The target was a BLUF domain-containing protein with this sequence: MSLFRIVYVSDAVGDAGVGLLPLIDIIGASDRNNRRDHVTGVLMRHDGRFFQAIEGARVDLDRLLGRLRADRRHTNIRILADLVIDQRLFPGWAMAQMDASPGLERLLSEGLDHPSASASADRIVSEASRSLAAVS

The starting design was a 70-residue minibinder: SLRERQIAAVEKQLAFFSNLKSQVSAMIAKALAAGDDSKDMKAELKRLYKSRKIPEKHIKRFTKLLKKLQ

Folding the sequences together gives this model.
């Protein structure tokens, strides 16, 4: 079974962009769902936006994307990468929580339509994976 | 080393969830200090206590993992 990674940015709606309780709810649901579905990844929230990388089997990621697109707490999902991968960058992390990196801050300020956005997302994900090291 | 990076990563997760727990605890303290015994305030406190359990669970998980790494 092939593995995939999807990287996306979305706009948080209302309190989800800054609120404590909405973030905690997202974390709780993501932890449960990702452990069940063998999804791994990382989540950052910055300046009213979410940046997420998710890894797993195609059917599981497509189903997760369906739930994400239906989630009223964010909108305007922009896929920055959808790749076939040989191995996970975040093994052991159902959804690692990270503060926004300087790279993410630059990506968001330059805009997602900028020609470098996909390459910037790759760098952000690679830097995050090195920071997290596999947990066994 | 790999072990040192694993410890640092777990410590970052502990710090993240400790901060979330602390913020919810502050909301609880503020709600209790209001002295409001209404049905609405009791429901809000119940919601806050439930919400705080999420970071508490993560702290327990990562505390256990950190002990194994050290």
């Amino acid at each position: 079974m092939s593995l995939f990674r999807i990287v996306y940015v979305s706009d948080a709606v209302g309190d989800a962009g800054v609120g404590l309780l909405p973030l905690i709810d997202i974390i709780g649901a993501s932890d449960r769902n990702n452990r069940r579905d063998h999804v791994t990844g990382v989540l950052m929230r910055h300046d009213g936006r979410f940046f997420q990388a998710i890894e797993g089997a195609r059917v599981d990621l497509d189903r997760l994307l369906g739930r994400l697109r239906a989630d009223r707490r964010h909108t305007n999902i922009r896929i920055l990468a959808d790749l076939v991968i040989d191995q996970r960058l975040f093994p052991g992390w159902a959804m690692a929580q990270m503060d926004a990196s300087p790279g993410l801050e630059r990506l968001l300020s330059e805009g997602l339509d900028h020609p470098s956005a996909s390459a910037s997302a790759d760098r952000i994900v690679s830097e995050a994976s090195r920071s997290l090291a596999a947990v066994s | 080393s790999l072990r040192e990076r694993q410890i640092a990563a777990v410590e970052k997760q502990l710090a993240f969830f400790s901060n979330l727990k602390s913020q919810v605890s502050a909301m609880i303290a503020k709600a209790l200090a209001a002295g409001d015994d209404s049905k609405d305030m009791k429901a809000e406190l119940k919601r806050l206590y439930k919400s705080r359990k999420i970071p508490e669970k993560h702290i327990k998980r990562f505390t256990k993992l950190l002990k194994k790494l050290q």

All structures and binding effects described here were predicted by computation, and none was measured in an experiment.

The first variant carried the swaps K30E and K68R, and predicted binding stayed about the same. Binder position 30, in helix 1, made no lasting contact with either charge. In helix 2, K68 had also been free of the target, and arginine only grazed target S136. The starting design remained the baseline, the design on which the next swaps were made.

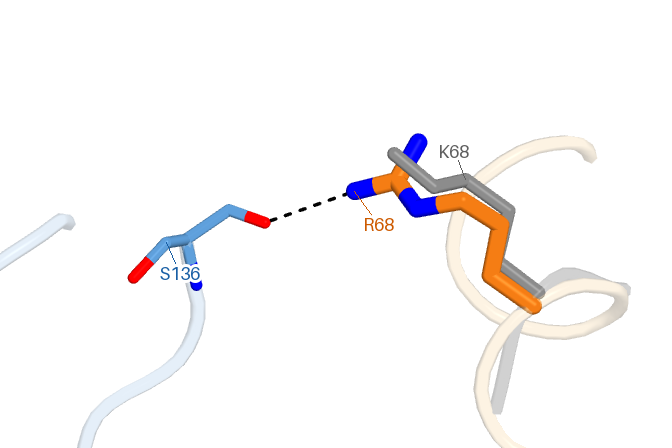
K68R is shown beside target S136, with the old side chain in gray, the new one in orange and the target in blue. Each close-up shows one of several predicted models, with close polar atoms joined by dashes; a bond that most other predictions lack is treated as absent in the text.

Pairing F16Y with R47H brought no appreciable predicted change. Binder F16 had rested against target I27 and Q97, whereas tyrosine, which adds a hydroxyl to the ring, kept only Q97. In helix 2, R47 had lain against target L21, and the shorter histidine merely brushed L21 and D25. Neither swap was kept.

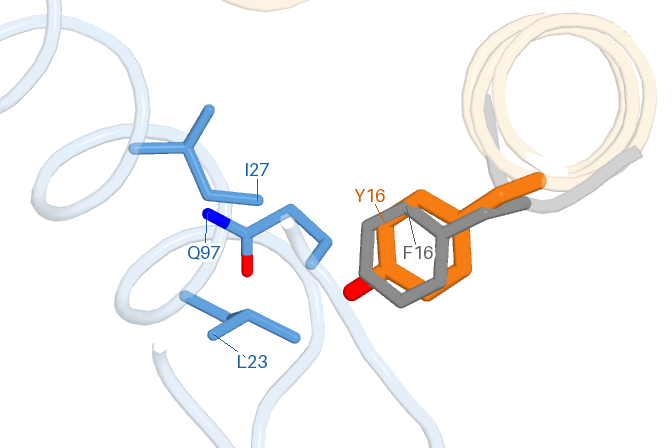
F16Y is shown with target L23, I27 and Q97.

Next came Q13G, M27D and I54M, which produced a large predicted loss. Binder Q13 had packed against target W93 and hydrogen-bonded to the backbone of Q97. Binder M27 had met target L21, and binder I54 had met target I24 and G28. The variant could not be placed reliably on the target, so its contacts were unknown. Glycine removes a side chain and tends to destabilize helices, while aspartate suits a leucine neighbor poorly, but no single swap could be blamed.

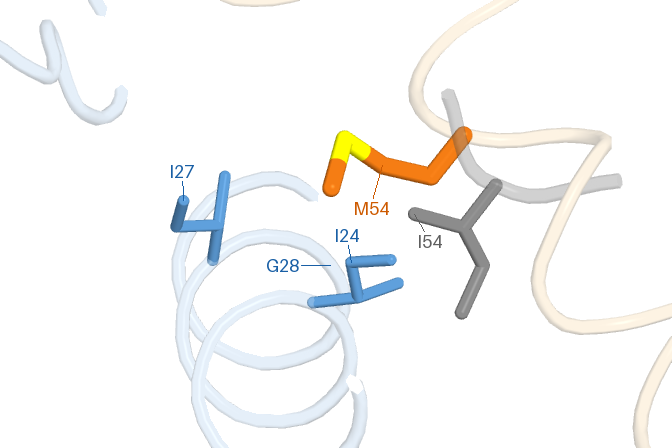
I54M appears with target I24, I27 and G28.

F16Y was tried again, now with R47M, and the prediction was level with the baseline. Tyrosine once more kept target Q97 and gave up I27, while methionine at 47 lost the arginine's contact with target L21. Those contacts seemed dispensable, and the baseline stood.

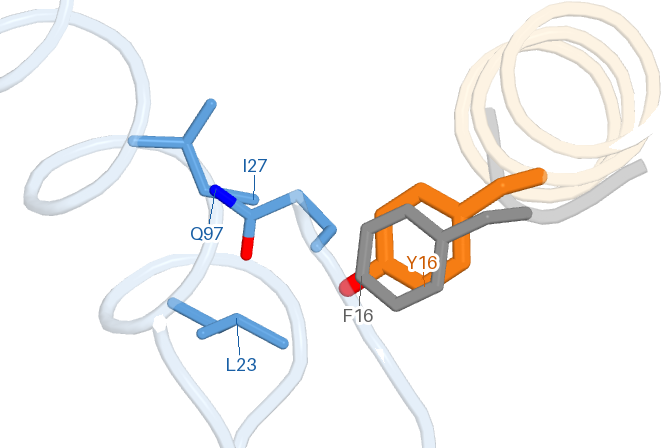
Target L23, I27 and Q97 are drawn around F16Y.

With L2I and Q23E, both in helix 1, predicted binding was essentially unchanged. Either side chain at position 2 only skimmed target A133. Glutamate at 23 lay against target L20 as glutamine had, probably through the carbon stem they share, and binder M27 also picked up target L20. The swaps were not carried forward.

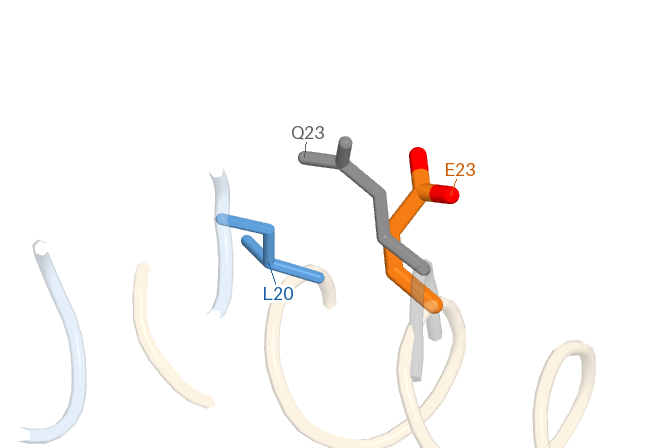
Q23E is shown next to target L20.

The combination of M27L, L48Q and L65V was predicted to be neutral. Binder M27 and L48 had both packed against target L21; afterward, leucine at 27 only grazed target L20, and glutamine at 48 only grazed target L21. The shorter valine at 65 no longer reached target V135. This packing apparently contributed little, and the starting design stayed in place.

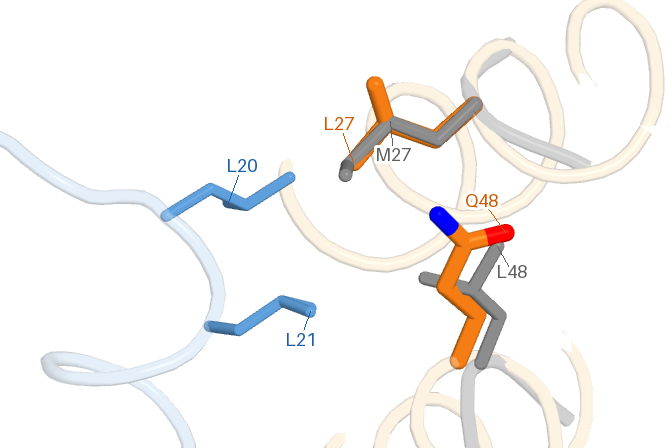
M27L and L48Q are shown with target L20 and L21.

R47H, P55V and F62L, all in helix 2, gave a predicted gain. Histidine at 47 now packed against target L21 and D25 and hydrogen-bonded to D25, a natural partner for a ring that can donate a hydrogen bond. Valine at 55 settled against target I24, which proline had hardly reached, and leucine at 62 preserved the contact with target W93. Elsewhere, binder S51 gained target I24 and binder H58 gained target I27, while binder A9 lost target W93.

Since R47H had not helped alongside F16Y, its hydrogen bond seemed to depend on the accompanying swaps. Replacing proline, which constrains the backbone, may have let helix 2 sit better. All three swaps entered the new baseline.

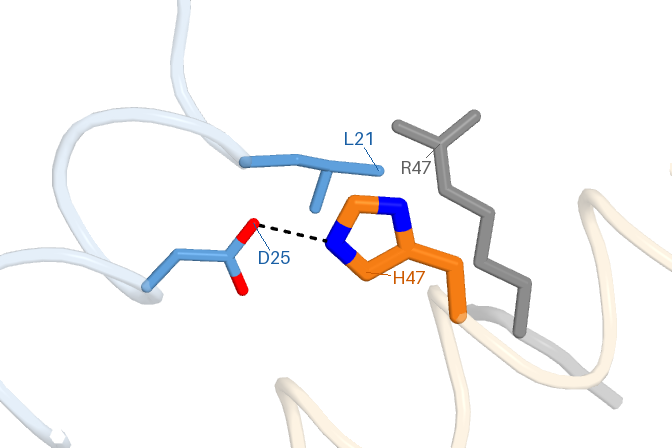
R47H is drawn with target L21 and D25.

On that baseline, A9L, V10E and Q13L led to a large predicted loss. Position 9 shifted from target L132 to W93, and glutamate at 10 lost valine's faint contacts with target W93 and V135. Leucine at 13 still met target W93 but lost A96 and the hydrogen bond to the Q97 backbone, which a hydrocarbon side chain cannot make. Binder F17, V24 and I54 also parted from target Q97, L20 and G28, respectively. The missing bond was a plausible cause, though it was not tested alone. The variant was discarded.

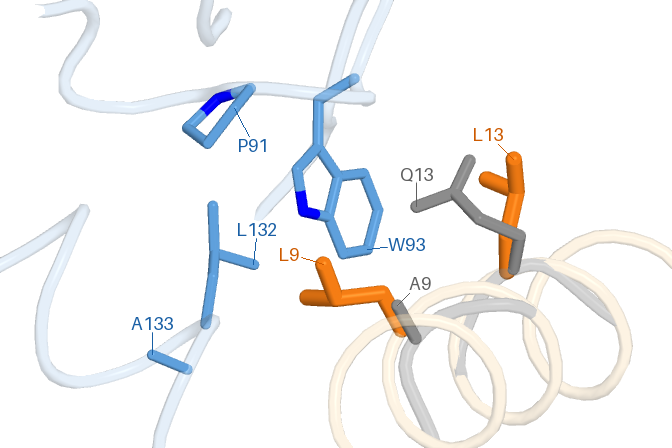
A9L and Q13L are shown with target P91, W93, L132 and A133, with the old binder laid onto the new pose.

The swaps K12A and F17W registered a predicted loss and were dropped. Alanine at 12 gave up a light touch on target S131. Tryptophan at 17 retained target I27 but lost Q97, and binder H58 came away from target I27. The bulkier ring may have fitted awkwardly where both binder helices approached that residue.

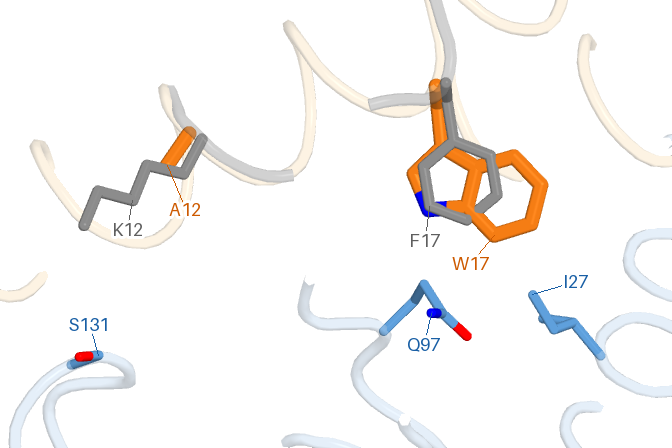
F17W and K12A appear with target I27, Q97 and S131.

For S51M, H58A and L62K, the predicted loss was large. Methionine at 51 reached target L21 and D25 in addition to I24, but alanine at 58 lost the histidine's packing against target I27 and D31. Lysine at 62 scarcely met target W93, where leucine had packed. Binder F17, V24 and H47 also lost their packing with target Q97, L20 and L21, respectively. Removing a ring and putting a charge in a hydrophobic position probably outweighed anything methionine added, although its bulk could also have hurt. The baseline was retained.

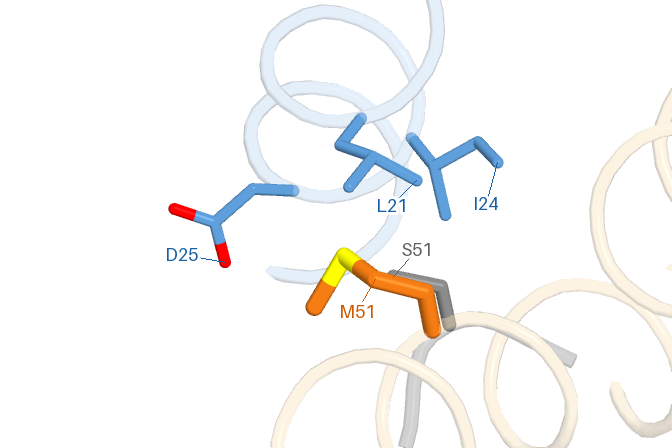
S51M is shown among target L21, I24 and D25.

A variant bearing A9F, Q13N and Q23L came out as a predicted loss. Phenylalanine at 9 spread over target W93, M98, S131 and L132, where alanine had met only L132. Asparagine at 13 kept the hydrogen bond to the target Q97 backbone but, being shorter, no longer packed against W93 and A96. Leucine at 23 stayed on target L20.

Binder K12 gained a salt bridge to target D99, and binder L65 reached target W93, yet binder F16, F17 and V24 lost target I27, Q97 and L20, respectively. New contacts at one end of helix 1 may have come at the cost of fit farther along. These swaps were left behind.

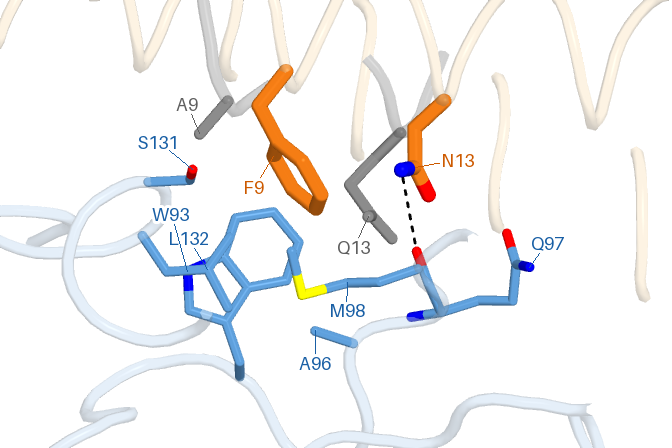
A9F and Q13N are drawn with target W93, A96, Q97, M98, S131 and L132.

Introducing S51A and H58F made little difference to predicted binding. Alanine met target I24 as serine had, and phenylalanine took over the histidine's contacts with target I27 and D31, although binder I54 lost target G28. Compared with the earlier methionine and alanine, this suggested that a compact residue at 51 and a ring at 58 suited the site. The baseline did not change.

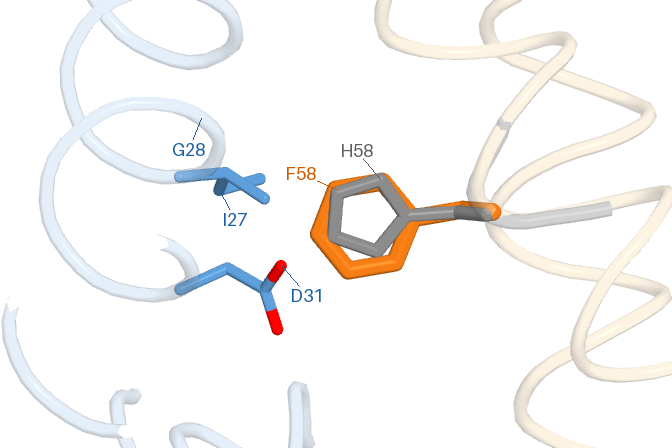
H58F is shown with target I27, G28 and D31.

K12M together with E44Y yielded a predicted gain. Lysine at 12 had only brushed target S131, whereas methionine, similarly long but uncharged, packed against S131 and L132. In helix 2, glutamate at 44 had made no lasting contact, and tyrosine now lay against target L21. Binder V10 gained target W93, while binder L20 lost target I24. Each swap offered a less polar surface to a target leucine, a likely explanation, though their contributions could not be separated. Both were carried into the baseline.

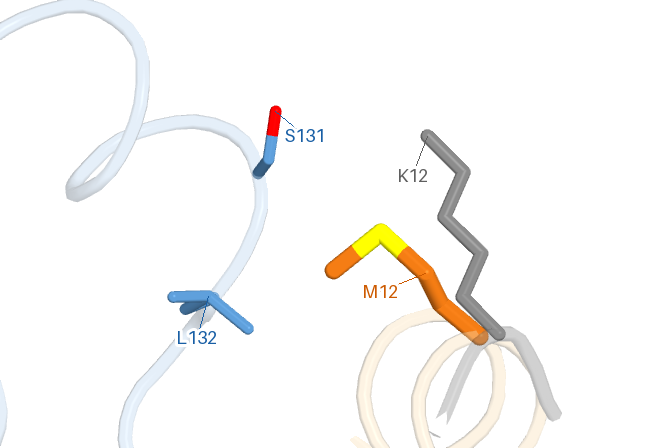
K12M appears beside target S131 and L132.

M12Q, F17L and V24K resulted in a large predicted loss and were rejected. In the baseline, these helix 1 positions had met target S131 and L132, target I27 and Q97, and target L20, respectively. No dependable arrangement of the complex emerged, so new contacts could not explain the result. One possibility was that lysine at 24 brought a long, charged side chain to a spot suited to a small hydrophobic one.

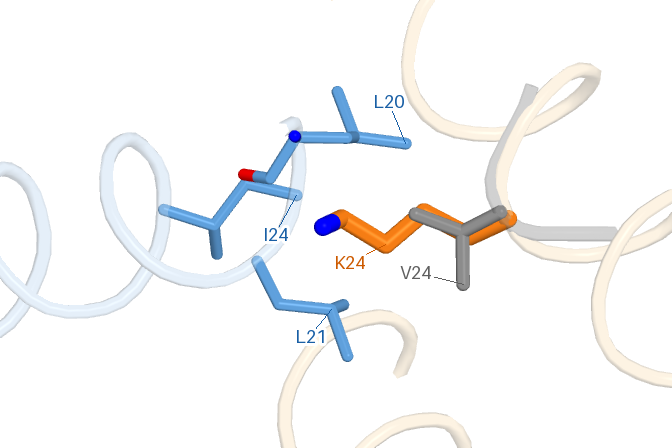
V24K is shown with target L20, L21 and I24, with the variant laid onto the earlier design's pose.

When F16I, Q23F and R61Y were combined, a predicted loss followed. Binder F16 had spanned target I27, Q97 and D99, but isoleucine reached only Q97. Phenylalanine at 23 stayed on target L20, while binder L20 and V24 both lost it. Tyrosine at 61 still packed against target R35 and removed the nearby like charge, but it gave up arginine's salt bridge to target D31. Any of these lost interactions could have mattered, and the baseline held.

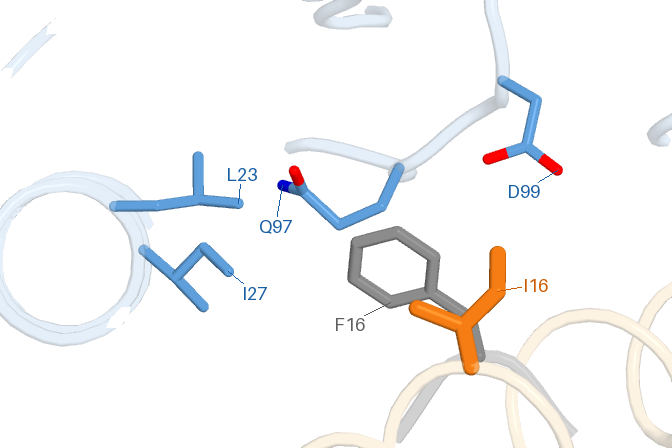
F16I is drawn with target L23, I27, Q97 and D99.

F17E and K50R left the prediction roughly where it was. Glutamate at 17 only grazed target I27, where phenylalanine had packed against I27 and Q97, and arginine at 50 lost a faint contact with target D25. Binder L20 regained target I24, while binder F16 and I54 lost target I27 and G28, respectively. The contacts did not explain this tolerance, but the ring at 17 appeared not to be essential. Neither swap was adopted.

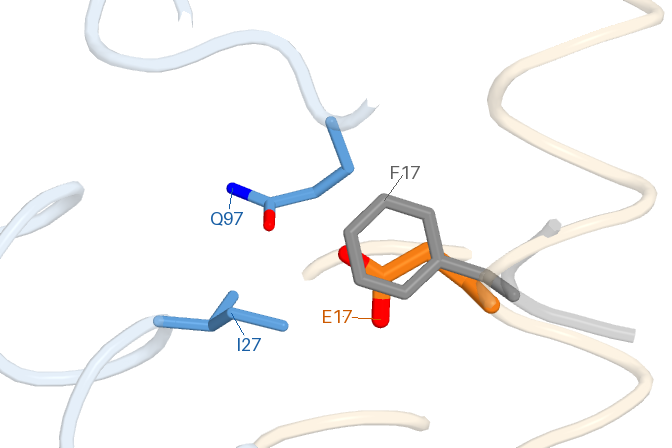
F17E is shown near target I27 and Q97.

Y44L with S51N amounted to neither a predicted gain nor a loss. Leucine at 44 made only glancing contact with target L21, where tyrosine had packed. Asparagine at 51 kept target I24, added packing against L21 and hydrogen-bonded to its backbone. Binder L20 shifted from target L20 to target I24. The weaker and stronger contacts around target L21 may have offset each other, and the baseline was kept.

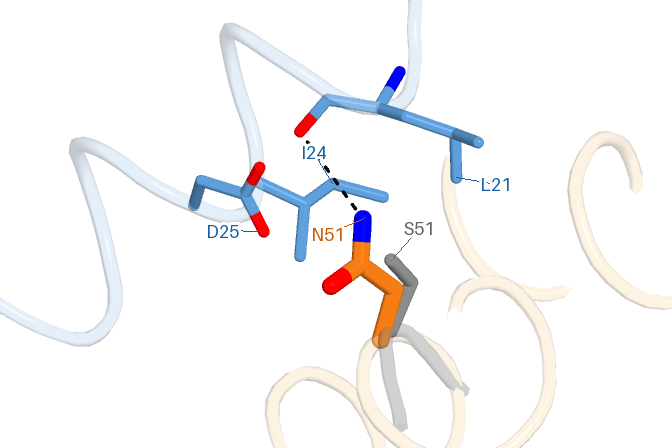
S51N appears with target L21, I24 and D25.

The best design overall carried K12M, E44Y, R47H, P55V and F62L. It showed a large predicted gain over the start, and its interface was modelled with confidence.

Its sequence was: SLRERQIAAVEMQLAFFSNLKSQVSAMIAKALAAGDDSKDMKAYLKHLYKSRKIVEKHIKRLTKLLKKLQ

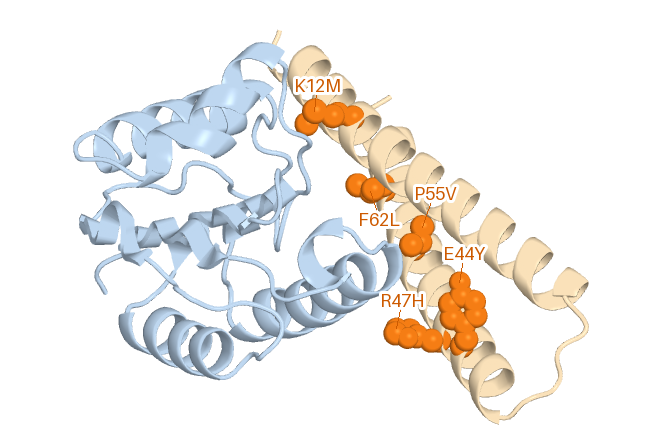
The whole final complex is shown with the target in pale blue, the binder in pale orange and the side chains that differ from the start as orange spheres.

Taken together, the predictions favored a binder that covered the target's hydrophobic residues with two helices and added a few well-placed polar bonds. Because swaps always came in groups, the preferences at individual positions remained inferences. In helix 1, they pointed to glutamine at 13, which both bonded to the target Q97 backbone and packed against W93; every variant that replaced it showed a predicted loss. They also favored a small residue at 9, methionine at 12 against target S131 and L132, an aromatic ring at 16 against target Q97, and valine at 24 against target L20.

In helix 2, the predictions favored tyrosine at 44 against target L21, and histidine at 47 bonded to target D25 in combination with valine at 55 against target I24 and leucine at 62 against target W93. A compact side chain at 51, a ring at 58 and arginine at 61 paired with target D31 completed the surface. Binder positions 2, 30, 50 and 68 offered little with the swaps tried. The predictions disfavored variants that added bulk at 9, 17 or, as methionine, 51, removed the ring at 16 or 58, or put lysine at 24 or 62, even when some of those swaps made new contacts of their own.